# Reading an antibody interface on an actinomycete hydrolase

The target is an alpha/beta fold hydrolase from Actinomycetes, or possibly one domain of it: MRTISRDGVRIAFEVVGRGRPLVLLHGFYGDRTTWHQSGHVAALADDHRLVLIDARGHGESDAPHDPDSYRIDRQVDDVIAVLDALGIDQAALWGASMGGTIGLHLAWSATRTPGSHRSGTPPPRSLAPP

The starting binder is an antibody Fv: VH: EVQLVESGGGLVQPGGSLRLSCAASGFTLSIYGIHWVRQAPGKGLEWVASIIAGYDFIYYADSVKGRFTISADTSKNTAYLQMNSLRAEDTAVYYCARNGEIGKGGAMAYWGQGTLVTVSS VL: DIQMTQSPSSLSASVGDRVTITCRASQSVLDFLAWYQQKPGKAPKLLIYSANKLQSGVPSRFSGSRSGTDFTLTISSLQPEDFATYYCQQSYDESLLTFGQGTKVEIK

The site combines target loops around F28, Y29, H58 and S97 with helices carrying Q37, P67, Y70, Q75 and M98. HC and LC mark the binder's heavy and light chains, each numbered sequentially. Every candidate is made from, and compared with, the best design so far, called the template. All structures and outcomes come from computational prediction, and real binding may differ.

## 1. HC G54I and HC N99D

Carrying HC G54I and HC N99D, the binder is probably stronger than the starting template. In CDR-H2, isoleucine rests against target Y70, which glycine only grazed. In CDR-H3, aspartate keeps asparagine's contact with target Y29 and adds a hydrogen bond, as suits a carboxylate beside a tyrosine. HC Y55 also shifts from target Y70 to I72 and hydrogen-bonds to Q75. Neither replacement can take the credit alone here, and both enter the template.

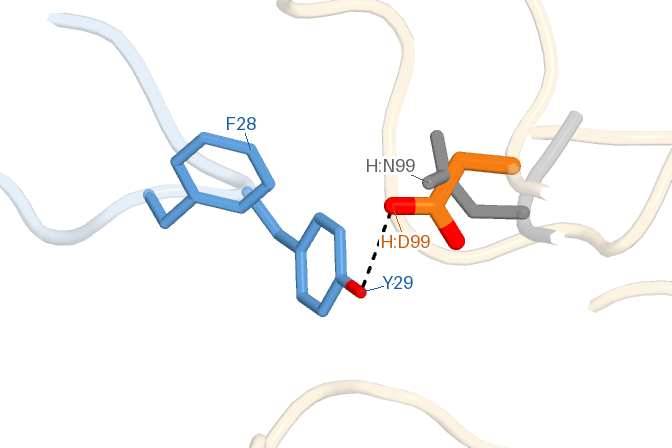
HC N99D near target F28 and Y29, with the old side chain gray, the new one orange and target residues blue. The close-ups each come from a single predicted structure, whose polar contacts are dashed; a bond that most other predictions lack is treated as absent in the text.

## 2. HC Y59I

With HC Y59I, predicted binding deteriorates. Neither side chain makes steady contact with the target from this CDR-H2 position. Nearby, HC F57 trades target M98 for F28, so the tyrosine may help position its neighbors, though the contacts give no firm explanation. The template keeps tyrosine.

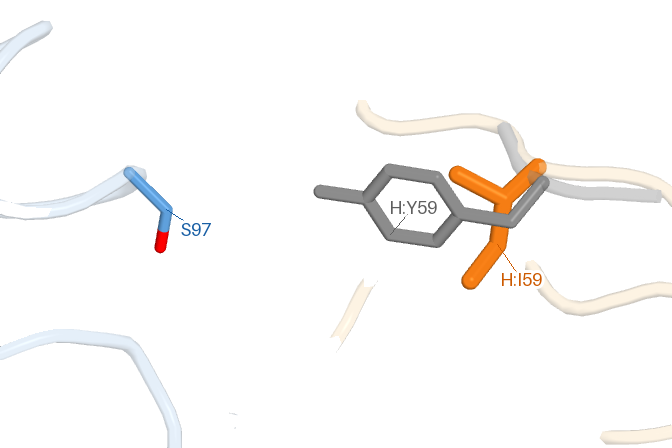
HC Y59I, shown with target S97.

## 3. HC I31L

The predicted affinity of the HC I31L variant comes out even with the template. In CDR-H1, isoleucine touches target P67, while leucine also reaches H65 and Y70. Both offer similar nonpolar bulk, and the wider contact brings no evident benefit. Isoleucine stays.

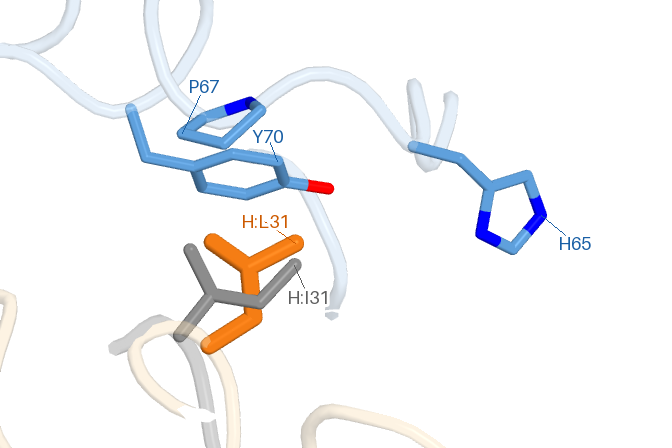
HC I31L beside target H65, P67 and Y70.

## 4. LC L30S

LC L30S presumably leaves the binder on par with the template. Leucine in CDR-L1 lies against target Q37 and S38, whereas serine hydrogen-bonds to Q37. This polar patch seems to accept either kind of interaction. The replacement is not kept.

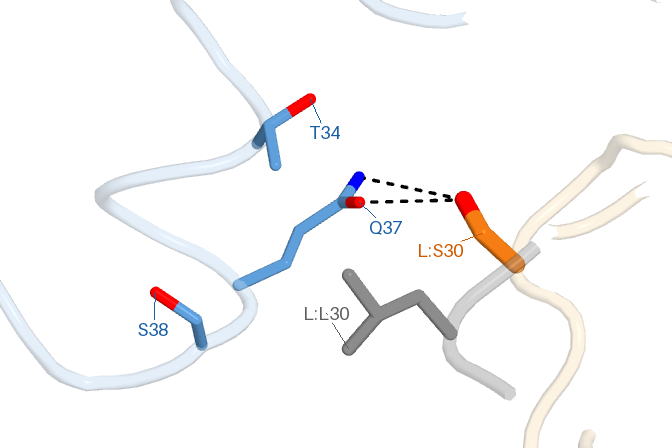
LC L30S beside target T34, Q37 and S38.

## 5. HC I31W

Carrying HC I31W, the binder is probably weaker than the template. Tryptophan extends the contact from target P67 to H65 and Y70, just as leucine did. However, HC T28 loses target P67, and HC Y55 loses both I72 and its hydrogen bond to Q75. The large ring likely unsettles its neighbors, and isoleucine remains.

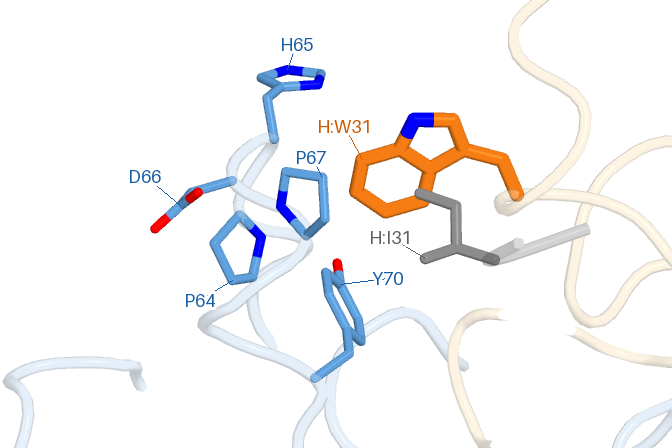
HC I31W with target P64, H65, D66, P67 and Y70.

## 6. HC A107G

With HC A107G, predicted binding improves over the template. Neither alanine nor glycine steadily contacts the target, although LC S91 gains contact with target Y29. Removing a methyl group may let CDR-H3 settle more comfortably beside the light chain, but the contacts cannot establish this. Glycine joins the template.

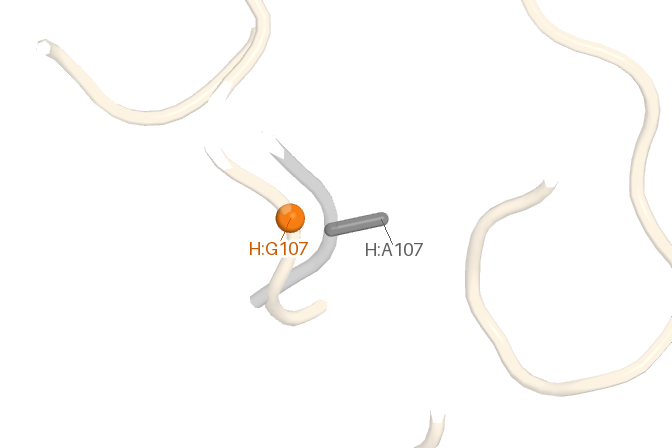
HC A107G, with no target residue close enough to be drawn.

## 7. LC E94W

The predicted affinity of the LC E94W variant falls far behind the template. Glutamate in CDR-L3 lies against target Y29 and hydrogen-bonds to S97. Tryptophan touches both but loses the bond. A bulky, uncharged ring seems a poor substitute for a carboxylate facing the serine hydroxyl, and the template is unchanged.

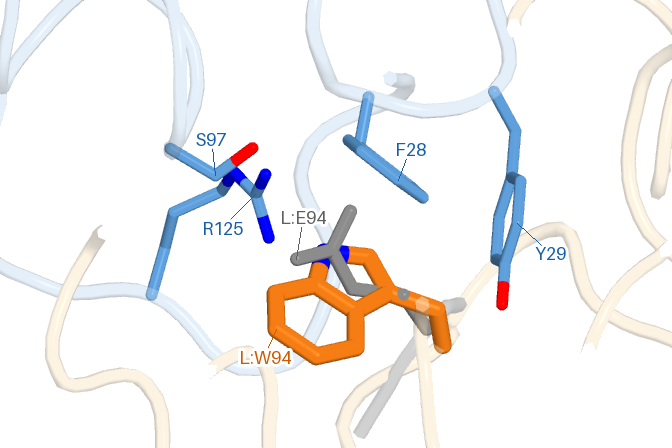
LC E94W among target F28, Y29, S97 and R125.

## 8. LC E94D

LC E94D presumably makes the binder inferior to the template. Aspartate preserves the charge, the contact with target Y29 and the hydrogen bond to S97, so the contacts do not explain the loss. Being shorter by a methylene, it may reach these partners with poorer geometry. Glutamate stays.

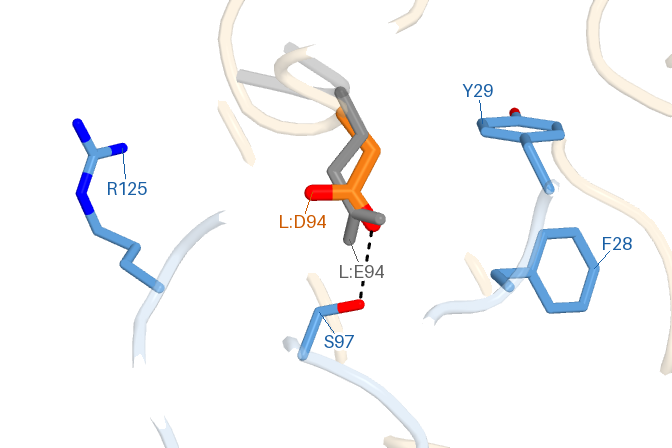
LC E94D among target F28, Y29, S97 and R125.

## 9. HC G103Q and LC F32V

Carrying HC G103Q and LC F32V, the binder is probably about as strong as the template. Where glycine skimmed target G57 and H58, the CDR-H3 glutamine nestles against G57 and forms backbone-to-backbone hydrogen bonds with G57 and G59. In CDR-L1, valine gives up phenylalanine's contacts with target G30 and T34 and scarcely reaches Y29. A gain may offset a loss, but the effects cannot be separated. Neither replacement is kept.

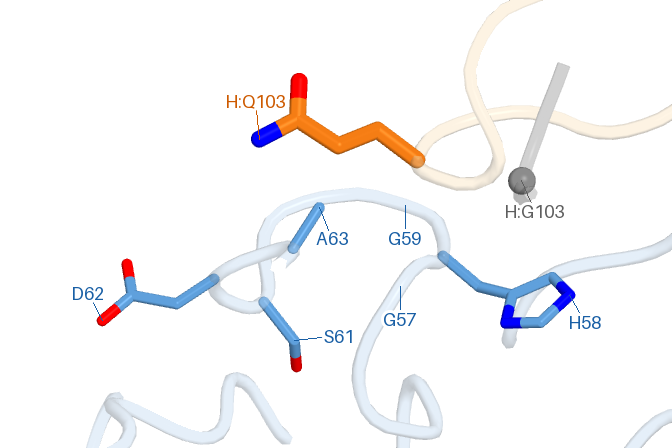
HC G103Q near target G57, H58, G59, S61, D62 and A63.

## 10. HC I54V and HC G105S

With HC I54V and HC G105S, predicted binding holds steady. Valine preserves isoleucine's contact with target Y70, suggesting that a smaller branched side chain can serve. In CDR-H3, position 105 only exchanges a faint contact with target Y29 for one with H58. The template is unchanged.

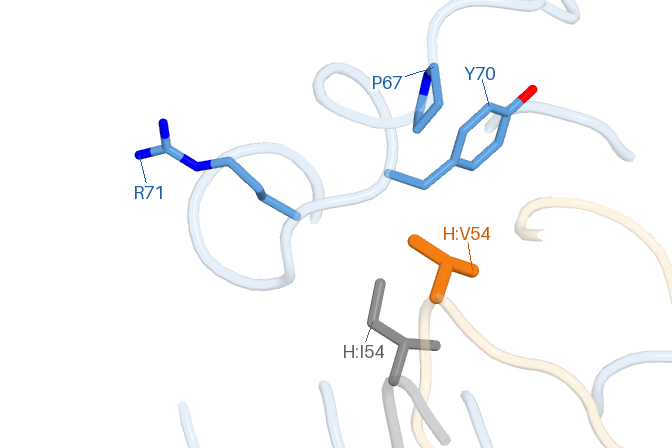
HC I54V beside target P67, Y70 and R71.

## 11. HC T28Y

The predicted affinity of the HC T28Y variant matches the template's. Threonine and tyrosine both meet target P67 from CDR-H1. HC E101 and HC G103 gain hydrogen bonds to target H65 and G57, respectively, while LC S91 loses Y29. The larger ring offers no apparent net advantage, and threonine stays.

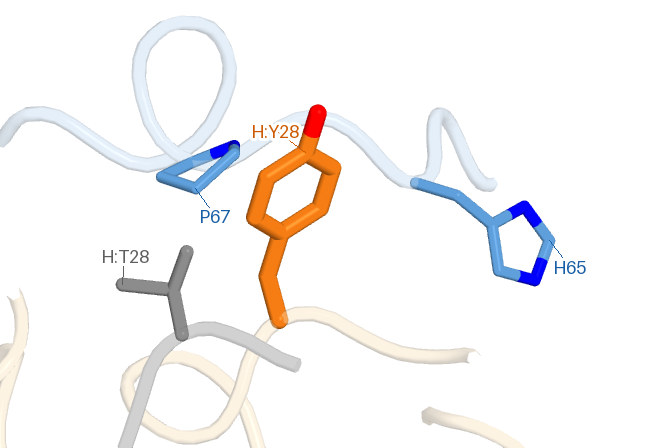
HC T28Y beside target H65 and P67.

## 12. HC F57L

HC F57L presumably makes the binder superior to the template. Phenylalanine in CDR-H2 touches target S97 and M98, and leucine retains only S97. However, HC Y55 gains closer contact with target Q75 and a backbone hydrogen bond to T101, while LC E94 hydrogen-bonds to the backbone of target F28. The smaller side chain may let these neighbors seat better. Leucine enters the template.

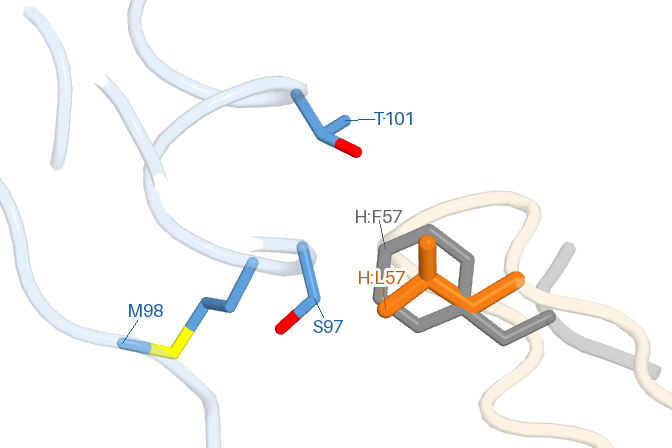
HC F57L near target S97, M98 and T101.

## 13. HC G103I

Carrying HC G103I, the binder is probably weaker than the template. Isoleucine presses against target F28, Y29 and H58, where glycine only brushed G57 and H58. HC K104 gains a salt bridge to target D31, but HC I102 loses target F28, G57 and Y70. Since glutamine was tolerated in a paired replacement, the trouble may be this branched, nonpolar side chain displacing its neighbor, more than size itself. Glycine stays.

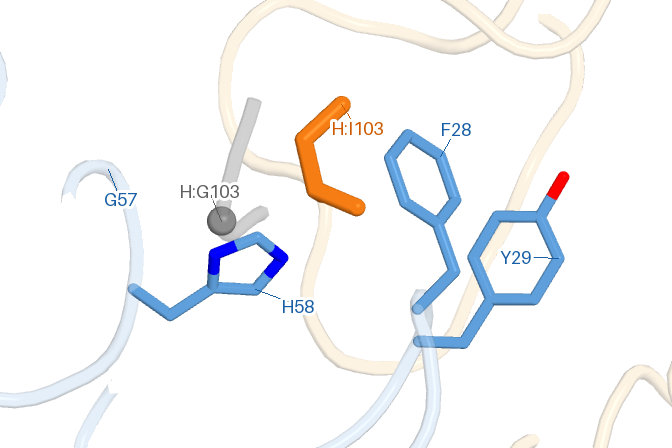
HC G103I among target F28, Y29, G57 and H58.

## 14. HC Y55D

With HC Y55D, predicted binding declines. The CDR-H2 tyrosine fits among target F28, I72, Q75, M98 and T101. Aspartate keeps the hydrogen bonds to Q75 and T101 and still touches M98, but loses F28 and I72. HC I102 also loses target F28. Hydrogen bonds evidently cannot replace a ring in this largely hydrophobic pocket, so tyrosine remains.

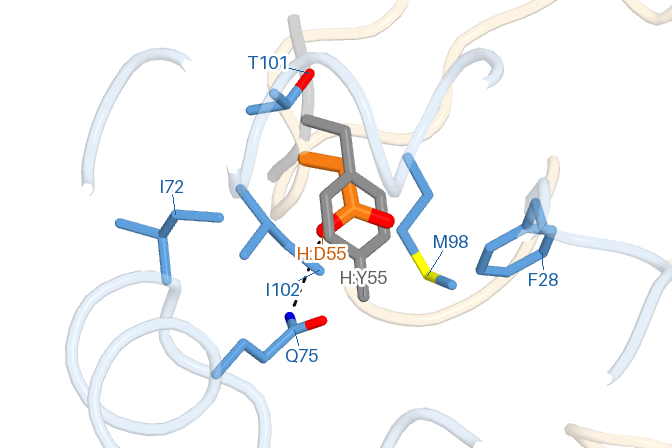
HC Y55D among target F28, I72, Q75, M98, T101 and I102.

## 15. HC G106Y

The predicted affinity of the HC G106Y variant comes out behind the template. Tyrosine lies against target Y29, which glycine hardly reached, but HC I102 again loses target F28. The added ring may distort CDR-H3 at a cost greater than its contact repays. Glycine is retained.

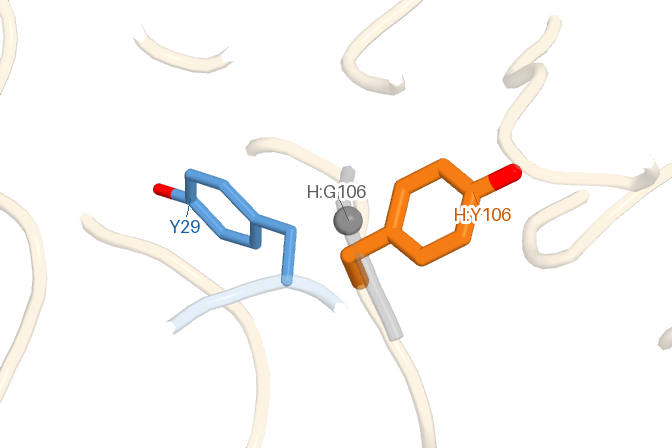
HC G106Y near target Y29, with the old binder laid onto the new pose.

## 16. HC I54G

HC I54G presumably leaves the binder inferior to the template. Isoleucine now rests against target Y70 and I72, and reverting to glycine leaves only a faint touch on I72. This isolates one of the replacements from candidate 1 and supports a role for nonpolar bulk at position 54, without establishing what HC N99D contributes. Isoleucine stays.

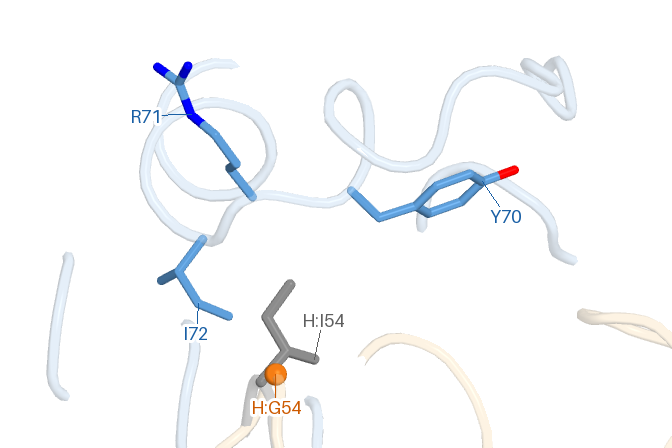
HC I54G beside target Y70, R71 and I72.

## 17. LC D31N

Carrying LC D31N, the binder is probably no different in strength from the template. Aspartate in CDR-L1 only grazes target Q37, and asparagine has no steady contact. The charge seems to matter little at this edge, and the replacement is not kept.

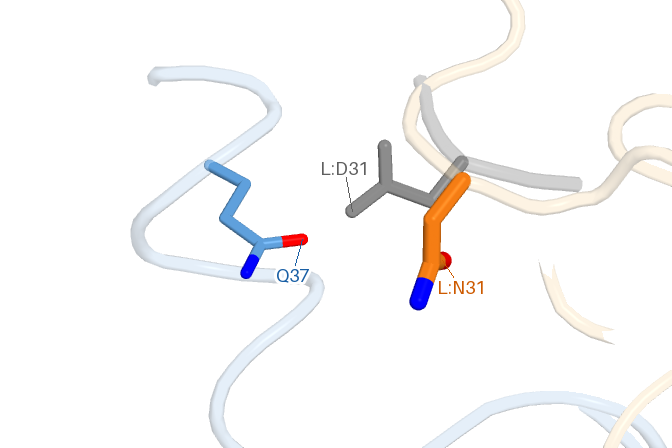
LC D31N near target Q37.

## The resulting design

The best design carries HC G54I, F57L, N99D and A107G. It is predicted to bind far better than the starting antibody, and its interface is modelled with confidence.

Its sequence is: VH: EVQLVESGGGLVQPGGSLRLSCAASGFTLSIYGIHWVRQAPGKGLEWVASIIAIYDLIYYADSVKGRFTISADTSKNTAYLQMNSLRAEDTAVYYCARDGEIGKGGGMAYWGQGTLVTVSS VL: DIQMTQSPSSLSASVGDRVTITCRASQSVLDFLAWYQQKPGKAPKLLIYSANKLQSGVPSRFSGSRSGTDFTLTISSLQPEDFATYYCQQSYDESLLTFGQGTKVEIK

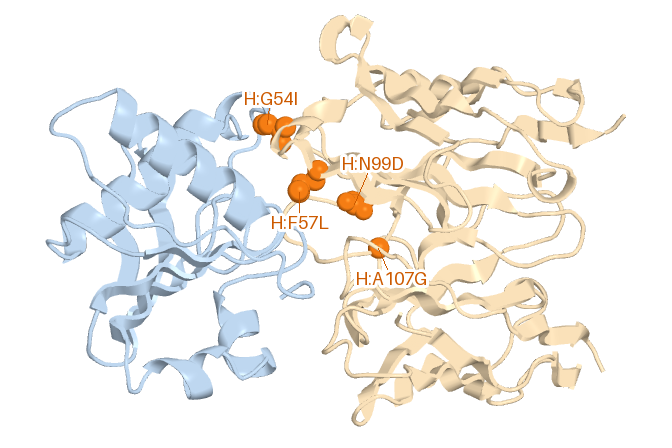
The whole final complex, with the target pale blue, the binder pale orange and side chains that differ from the start as orange spheres.

## What the target asks of a binder

The predictions favor an aromatic ring at HC 55, lying among target F28, I72 and M98 and hydrogen-bonding to Q75. Beside it, they favor a branched nonpolar side chain at HC 54, against target Y70 and I72, and leucine over phenylalanine at HC 57. At LC 94 they favor glutamate, which reaches target S97 and the F28 backbone. HC H35 and HC D99 hydrogen-bond to target Y29, and HC I102 covers F28, though none of these was varied alone.

The models also favor glycine at HC 106 and 107 and tyrosine at HC 59, despite little direct contact. HC 28, LC 30 and LC 31 appear more forgiving. The changes to avoid, on these predictions, are tryptophan at HC 31, isoleucine at HC 103, tyrosine at HC 106, removal of the bulk at HC 54 or 55, and aspartate or especially tryptophan at LC 94. A larger side chain can gain contacts of its own and still lower predicted affinity when its neighbors lose theirs.